Biochemist: The target is a rhodanese domain-containing protein from Peronosporaceae.

Target sequence: MPTPEELLAVERISAEDLAAALRSDAEHPVVVDVRNEDYELLGHIVDAEHLPSATFKEDADVDALVAKFGSKQNIVFHCGHSNTRGPTCALRFIERAEAAGVKTHVRVLAGGFADFAEKFSGSTDLVTPPSKPTDAE

Starting minibinder: SERLIRMIEKFTGVGNVDPDEFLETVRILISWLREEGLRRAARLAEKMGRKAERASHLPRRARKRRYEEILREFLRELRR

Structural biologist: Every structure and outcome here is computed rather than measured, with each effect judged by comparing predicted interfaces.

Biochemist: Binder E24, in helix 2, rests against target T84. Is E24A predicted to bind worse than the starting design, our first reference?

Structural biologist: Yes, worse. Alanine hardly reaches T84. Binder N16 gains a hydrogen bond to target H81, and binder R60 a salt bridge to target D38, but the lost packing seems to outweigh them.

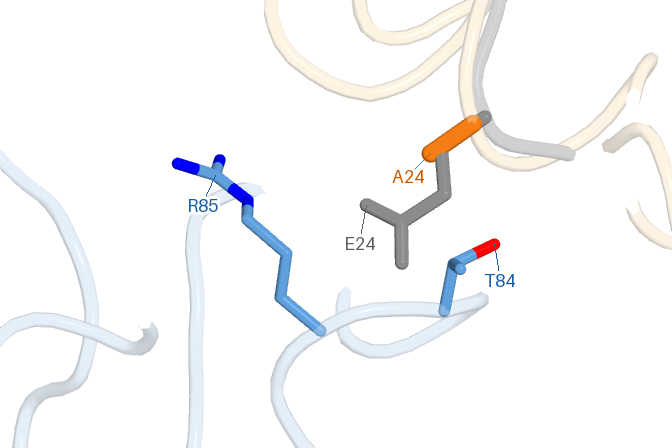
E24A near target T84 and R85, with the old side chain gray, the new one orange and target residues blue. Here and below, any dashes link polar atoms that lie close in one sampled model; a bond that most other predictions lack is treated as absent in the text.

Biochemist: Binder E21, in helix 2, hydrogen-bonds to the backbone of target N83, T84 and R85, and pairs with R85's charge. Is predicted binding gained or reduced with E21D?

Structural biologist: Gained, so this becomes the reference. Aspartate gives up the N83 bond but keeps the rest. The N16 and R60 contacts seen with E24A appear again, so they are unlikely to be the whole explanation. The shorter acid may simply fit better.

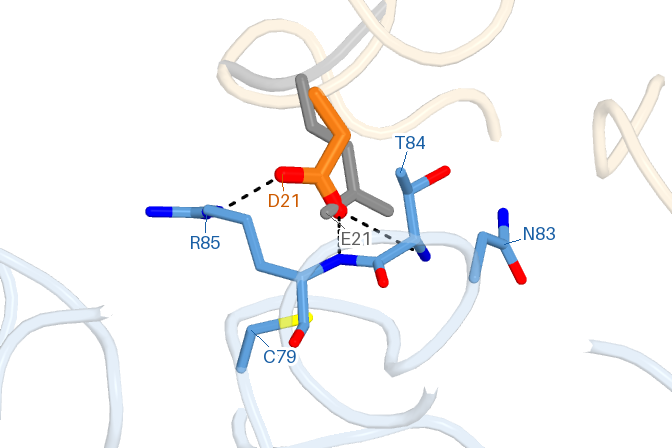
E21D beside target N83, T84 and R85.

Biochemist: Binder loop residue D18 bonds to target H81 and R85, I28 lies against target M1, P4 and L7, and R60 pairs with target D38. How would you categorise D18N+I28S+R60I?

Structural biologist: Strongly affinity-reducing in the prediction, with no reliable placement of the binder. Removing charge pairs and hydrophobic bulk could both hurt, but their shares can't be separated.

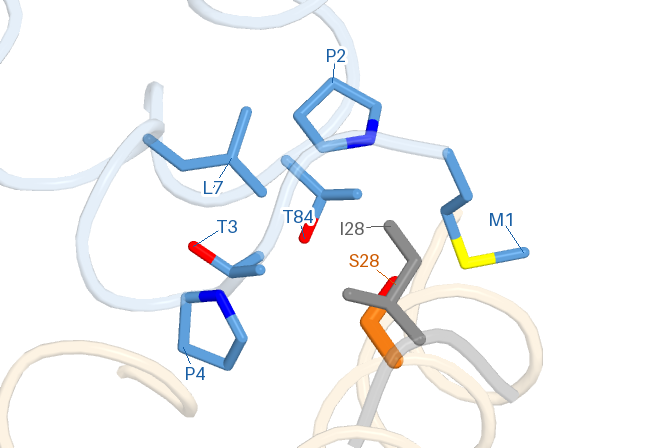
I28S near target M1, P4 and L7.

Biochemist: Binder T25 hydrogen-bonds to target T84, W32 covers target T3 and P4, and R61 has no lasting contact. How would T25H+W32V+R61K fare?

Structural biologist: Likely far worse than the reference, and the binding arrangement becomes uncertain. Histidine may crowd T84, while valine offers much less packing surface than tryptophan.

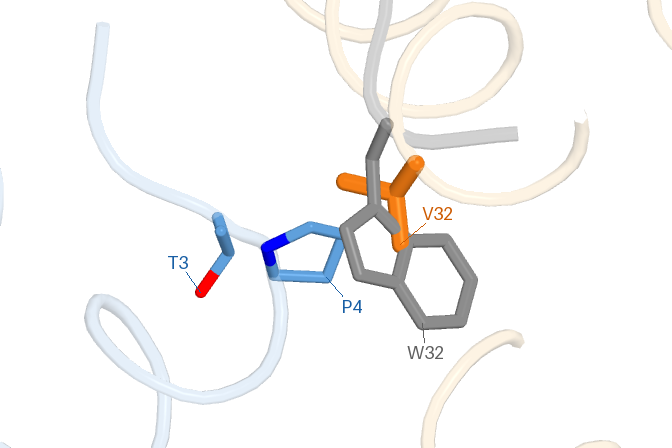
W32V beside target T3 and P4.

Biochemist: In binder helix 2, D21 holds target T84 and R85, T25 bonds to T84, and R27 grazes target M1. Should D21H+T25I+R27M keep, gain or lose binding?

Structural biologist: It is likely to lose a great deal. The binder shifts: H21 finds no stable partner, I25 and M27 merely brush target L8 and N83, and the hydrogen bonds to target H81 disappear. Losing the acid and hydroxyl together probably unseats it.

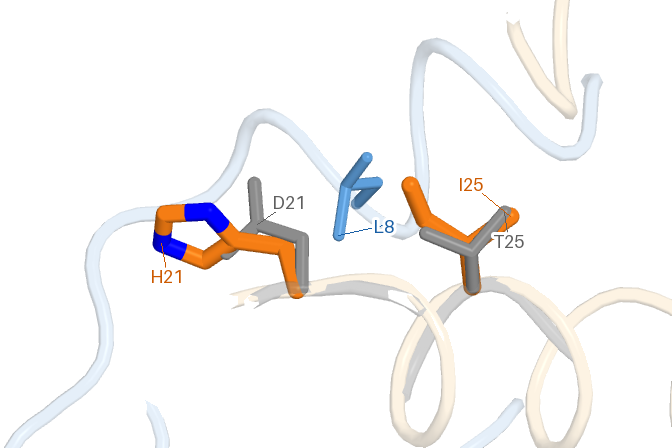
D21H+T25I with target L8, the old binder overlaid on the new pose.

Biochemist: Binder D18 bonds to target H81, including its backbone, and pairs with target R85. Binder S31 skims target M1, while R61 has no regular partner. Is D18T+S31V+R61K predicted to bind worse than the reference?

Structural biologist: Yes, far worse. V31 sits against M1, but T18, though still bonded to H81, loses the backbone bond and salt bridge. Binder D21 also loses its bond to R85's backbone. The missing acid is a plausible cause, though it isn't isolated.

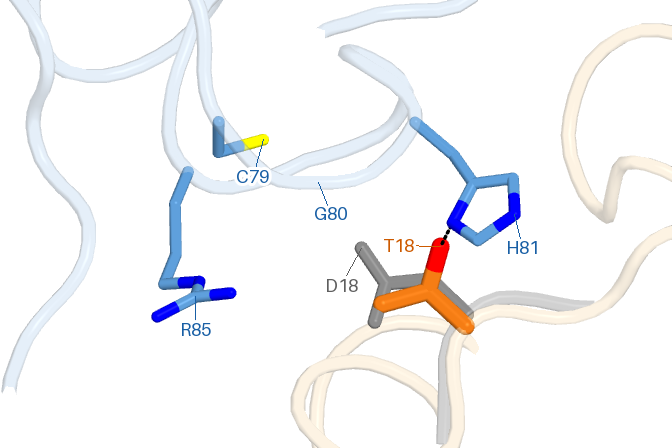
D18T near target G80, H81 and R85.

Biochemist: Binder R66, in helix 4, makes no consistent target contact. Is predicted binding gained or reduced with R66K?

Structural biologist: Neither; it's about unchanged, and the reference stays. Lysine preserves the charge and likewise stays clear of the target.

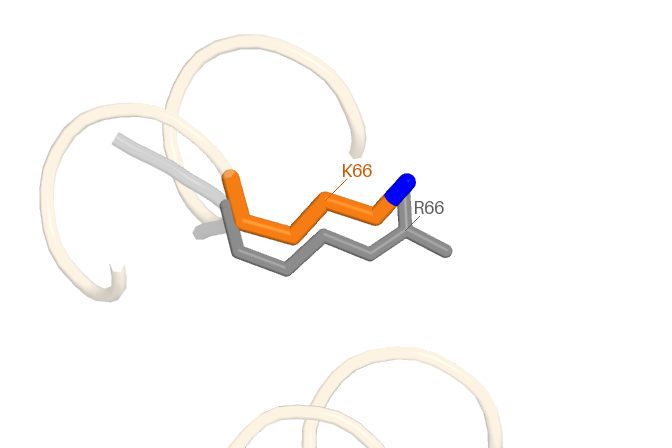
R66K, with no target residue close enough to draw.

Biochemist: Binder S31, in helix 2, only grazes target M1. Which category fits S31F?

Structural biologist: Affinity-neutral, as modelled, so it isn't kept. The ring settles against M1, but extra contact at the target's chain end apparently adds little.

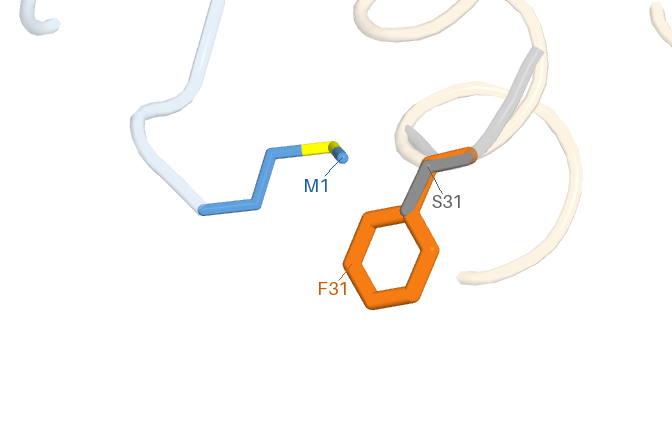
S31F beside target M1.

Biochemist: Binder T25 bonds to target T84, while S31 and K64 lightly touch target M1 and H81. Were the binder to carry T25S+S31N+K64R, how would it fare?

Structural biologist: Likely better, and it becomes the reference. S25 keeps the hydrogen bond, N31 rests on M1, and R64 remains marginal. Binder I28 now also reaches target T3. A smaller hydroxyl-bearing residue may let helix 2 settle, but the credit belongs to the combination.

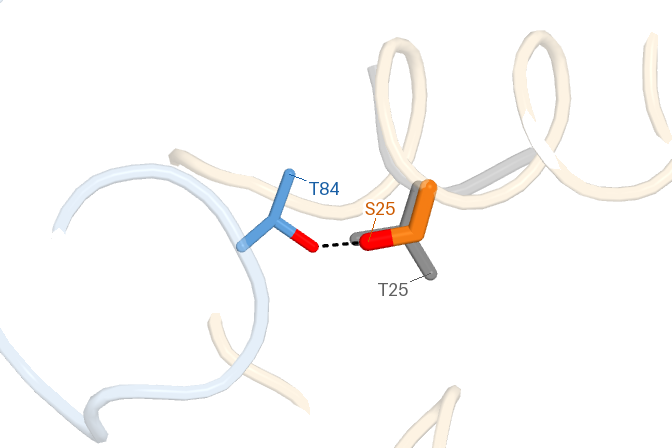
T25S beside target T84.

Biochemist: Binder K10, in helix 1, leans on target L8. Is K10R expected to keep, gain or lose binding?

Structural biologist: Likely to keep it, leaving the reference unchanged. Arginine also meets L8, presumably through a similar hydrocarbon stem. Binder I28 loses contact with target T3 and L7 at no evident cost.

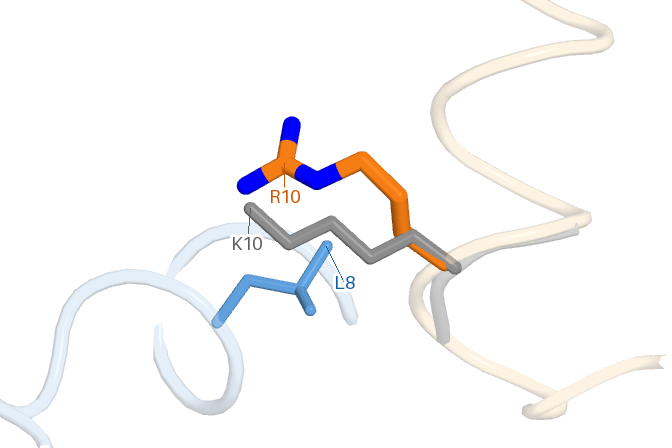
K10R beside target L8.

Biochemist: Binder D21 bonds to the backbone of target T84 and R85 and salt-bridges R85. Is the reversal D21E predicted to bind worse than the reference?

Structural biologist: Yes, worse. Glutamate makes the same contacts, but binder I28 parts from target P2 and T3. The extra length may nudge helix 2 out of position.

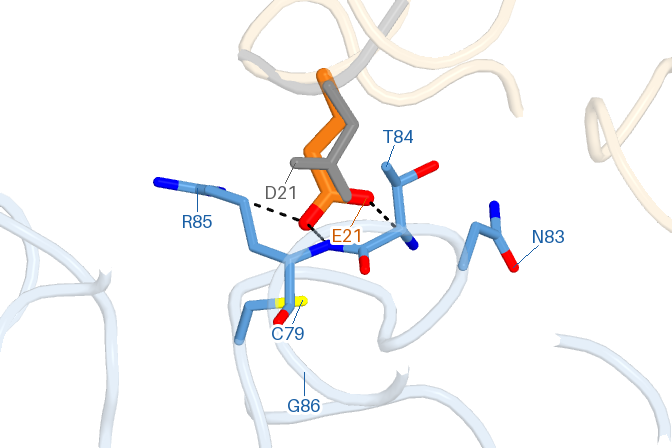
D21E near target N83, T84, R85 and G86.

Biochemist: Binder F11 nestles against target P4, L7 and L8, D18 holds target H81 and R85, and L29 brushes P4. Is predicted binding gained or reduced with F11W+D18N+L29F?

Structural biologist: Greatly reduced, and no trustworthy complex emerges. Larger rings may crowd the hydrophobic patch, and asparagine lacks the charge to pair with R85.

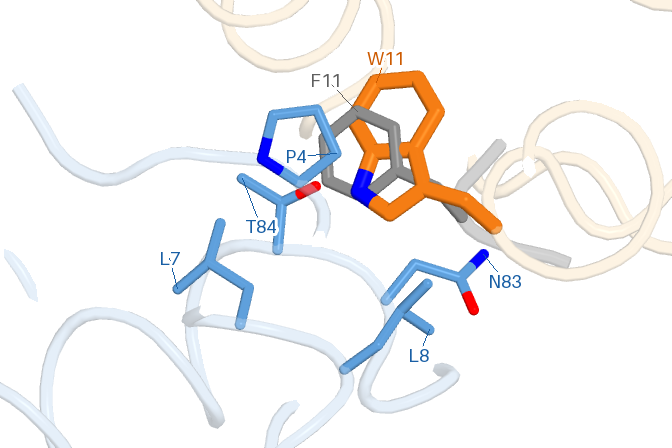
F11W near target P4, L7 and L8, overlaid on the earlier design's pose.

Biochemist: Binder T12 just reaches target N83, D20 sits near the like-charged target D38, and A62 has no settled contact. How would you categorise T12F+D20E+A62E?

Structural biologist: Predicted to be affinity-enhancing, so all three swaps enter the reference. The contacts don't explain why: those positions interact much as before, while binder F11 and I28 lose touch with target L8 and T3, respectively.

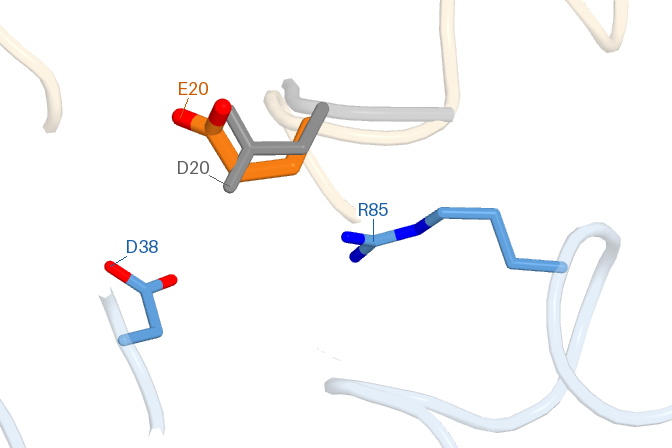
D20E near target D38 and R85.

Biochemist: Binder D18 and D21 grip target H81, T84 and R85 between them, and I28 covers target M1, P2, P4 and L7. How would D18Q+D21S+I28S fare?

Structural biologist: Likely far worse than the reference, with no dependable docking position. Removing both acids and the hydrophobic side chain probably weakens both parts of the interface at once.

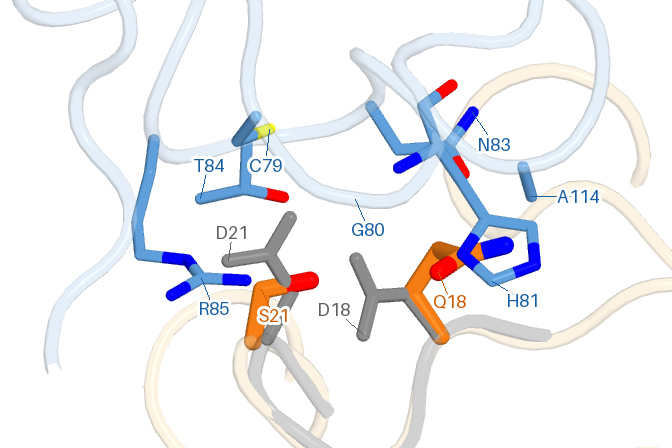
D18Q+D21S near target H81, T84 and R85, overlaid on the earlier design's pose.

Biochemist: Binder E20 lies near target D38, I28 covers that same patch, and binder loop residue L38 has no persistent contact. Should E20R+I28A+L38F keep, gain or lose binding?

Structural biologist: It is likely to lose heavily. R20 forms salt bridges with target E37 and D38, and binder F11 regains target L8. But A28 retains only target M1, which binder N31 releases. The lost packing may outweigh the new charge pairs, though F38, still off the interface, could affect the fold.

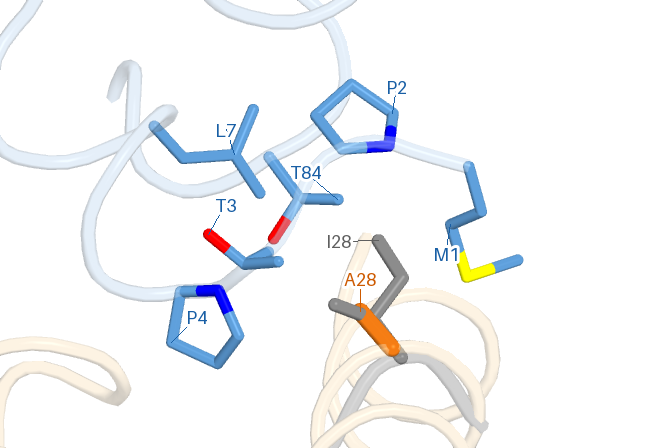
I28A near target M1, P2, P4 and L7.

Biochemist: Binder D21 bonds to target T84's backbone and pairs with target R85. Is D21N predicted to bind worse than the reference?

Structural biologist: Yes, far worse. Asparagine still lies against both, but bonds to target N83 instead and makes no salt bridge. Binder D18 also loses a bond to target H81. With size nearly unchanged, charge looks decisive.

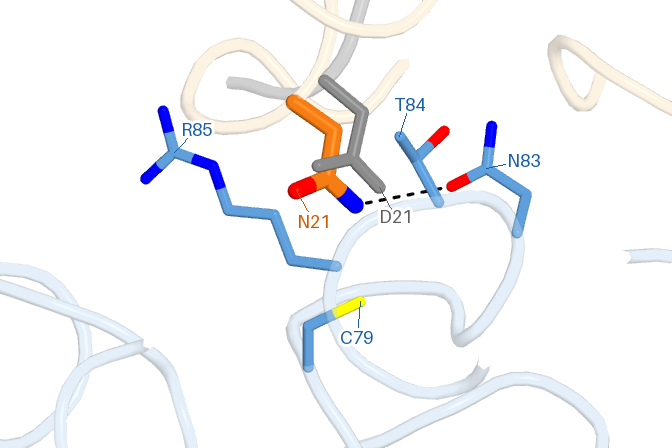
D21N beside target N83, T84 and R85.

Biochemist: Starting from those same D21 contacts in the current reference, is predicted binding gained or reduced with D21E?

Structural biologist: Reduced. Glutamate keeps the salt bridge and bonds to the backbone of target T84 and R85. However, binder D18 loses its bond to target H81's backbone and approaches the negative target D38. Again, the longer acid seems to disturb its neighbours.

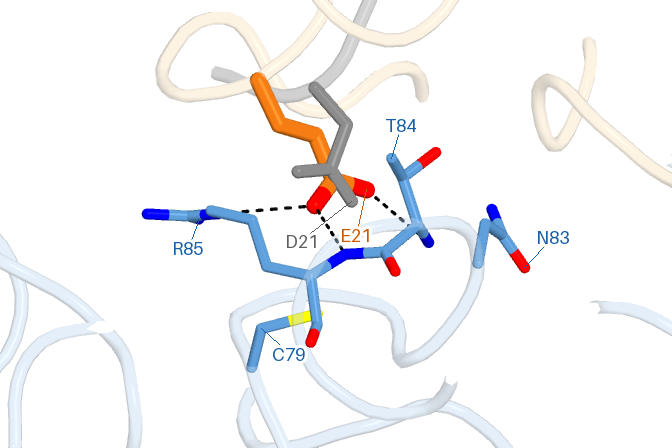
D21E beside target C79, N83, T84 and R85.

Biochemist: Which design comes out best overall?

Structural biologist: The one carrying T12F+D20E+E21D+T25S+S31N+A62E+K64R. It is predicted to bind far better than the start, with a confidently modelled interface.

Final sequence: SERLIRMIEKFFGVGNVDPEDFLESVRILINWLREEGLRRAARLAEKMGRKAERASHLPRRERRRRYEEILREFLRELRR

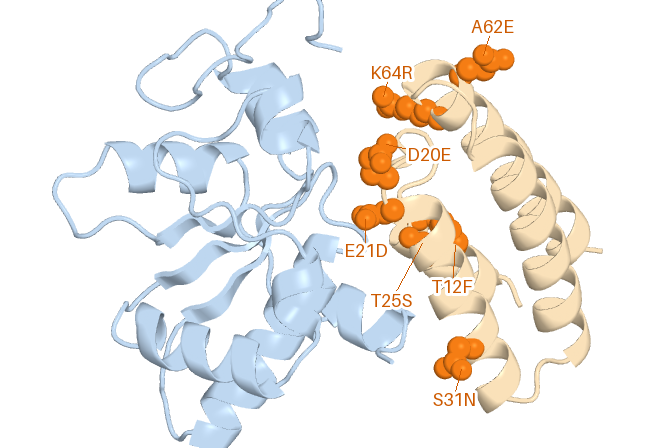
The final complex, with the target pale blue, the binder pale orange and side chains that differ from the start as orange spheres.

Biochemist: What does this target want from a binder?

Structural biologist: The predictions favor acids facing the target's H81 to R85 stretch. The clearest preference is aspartate at binder position 21, where glutamate does worse and asparagine far worse. Binder D18 also looks important, though it is only changed alongside other residues. Around them, the binder's N16 bonds to target H81, while its E24 and a small hydroxyl side chain at 25 engage target T84. Binder R60 and R61 add salt bridges to target D38 and E137.

The predictions also favor hydrophobic cover for the target's M1 to L8 segment, supplied by binder M7, F11, I28 and W32. They argue against removing the acids at 18 and 21 or trimming E24 to alanine and, on evidence from combined swaps only, against shrinking I28 or W32 or putting bulk at 25. Extra contacts at the edges seem a poor substitute for that core.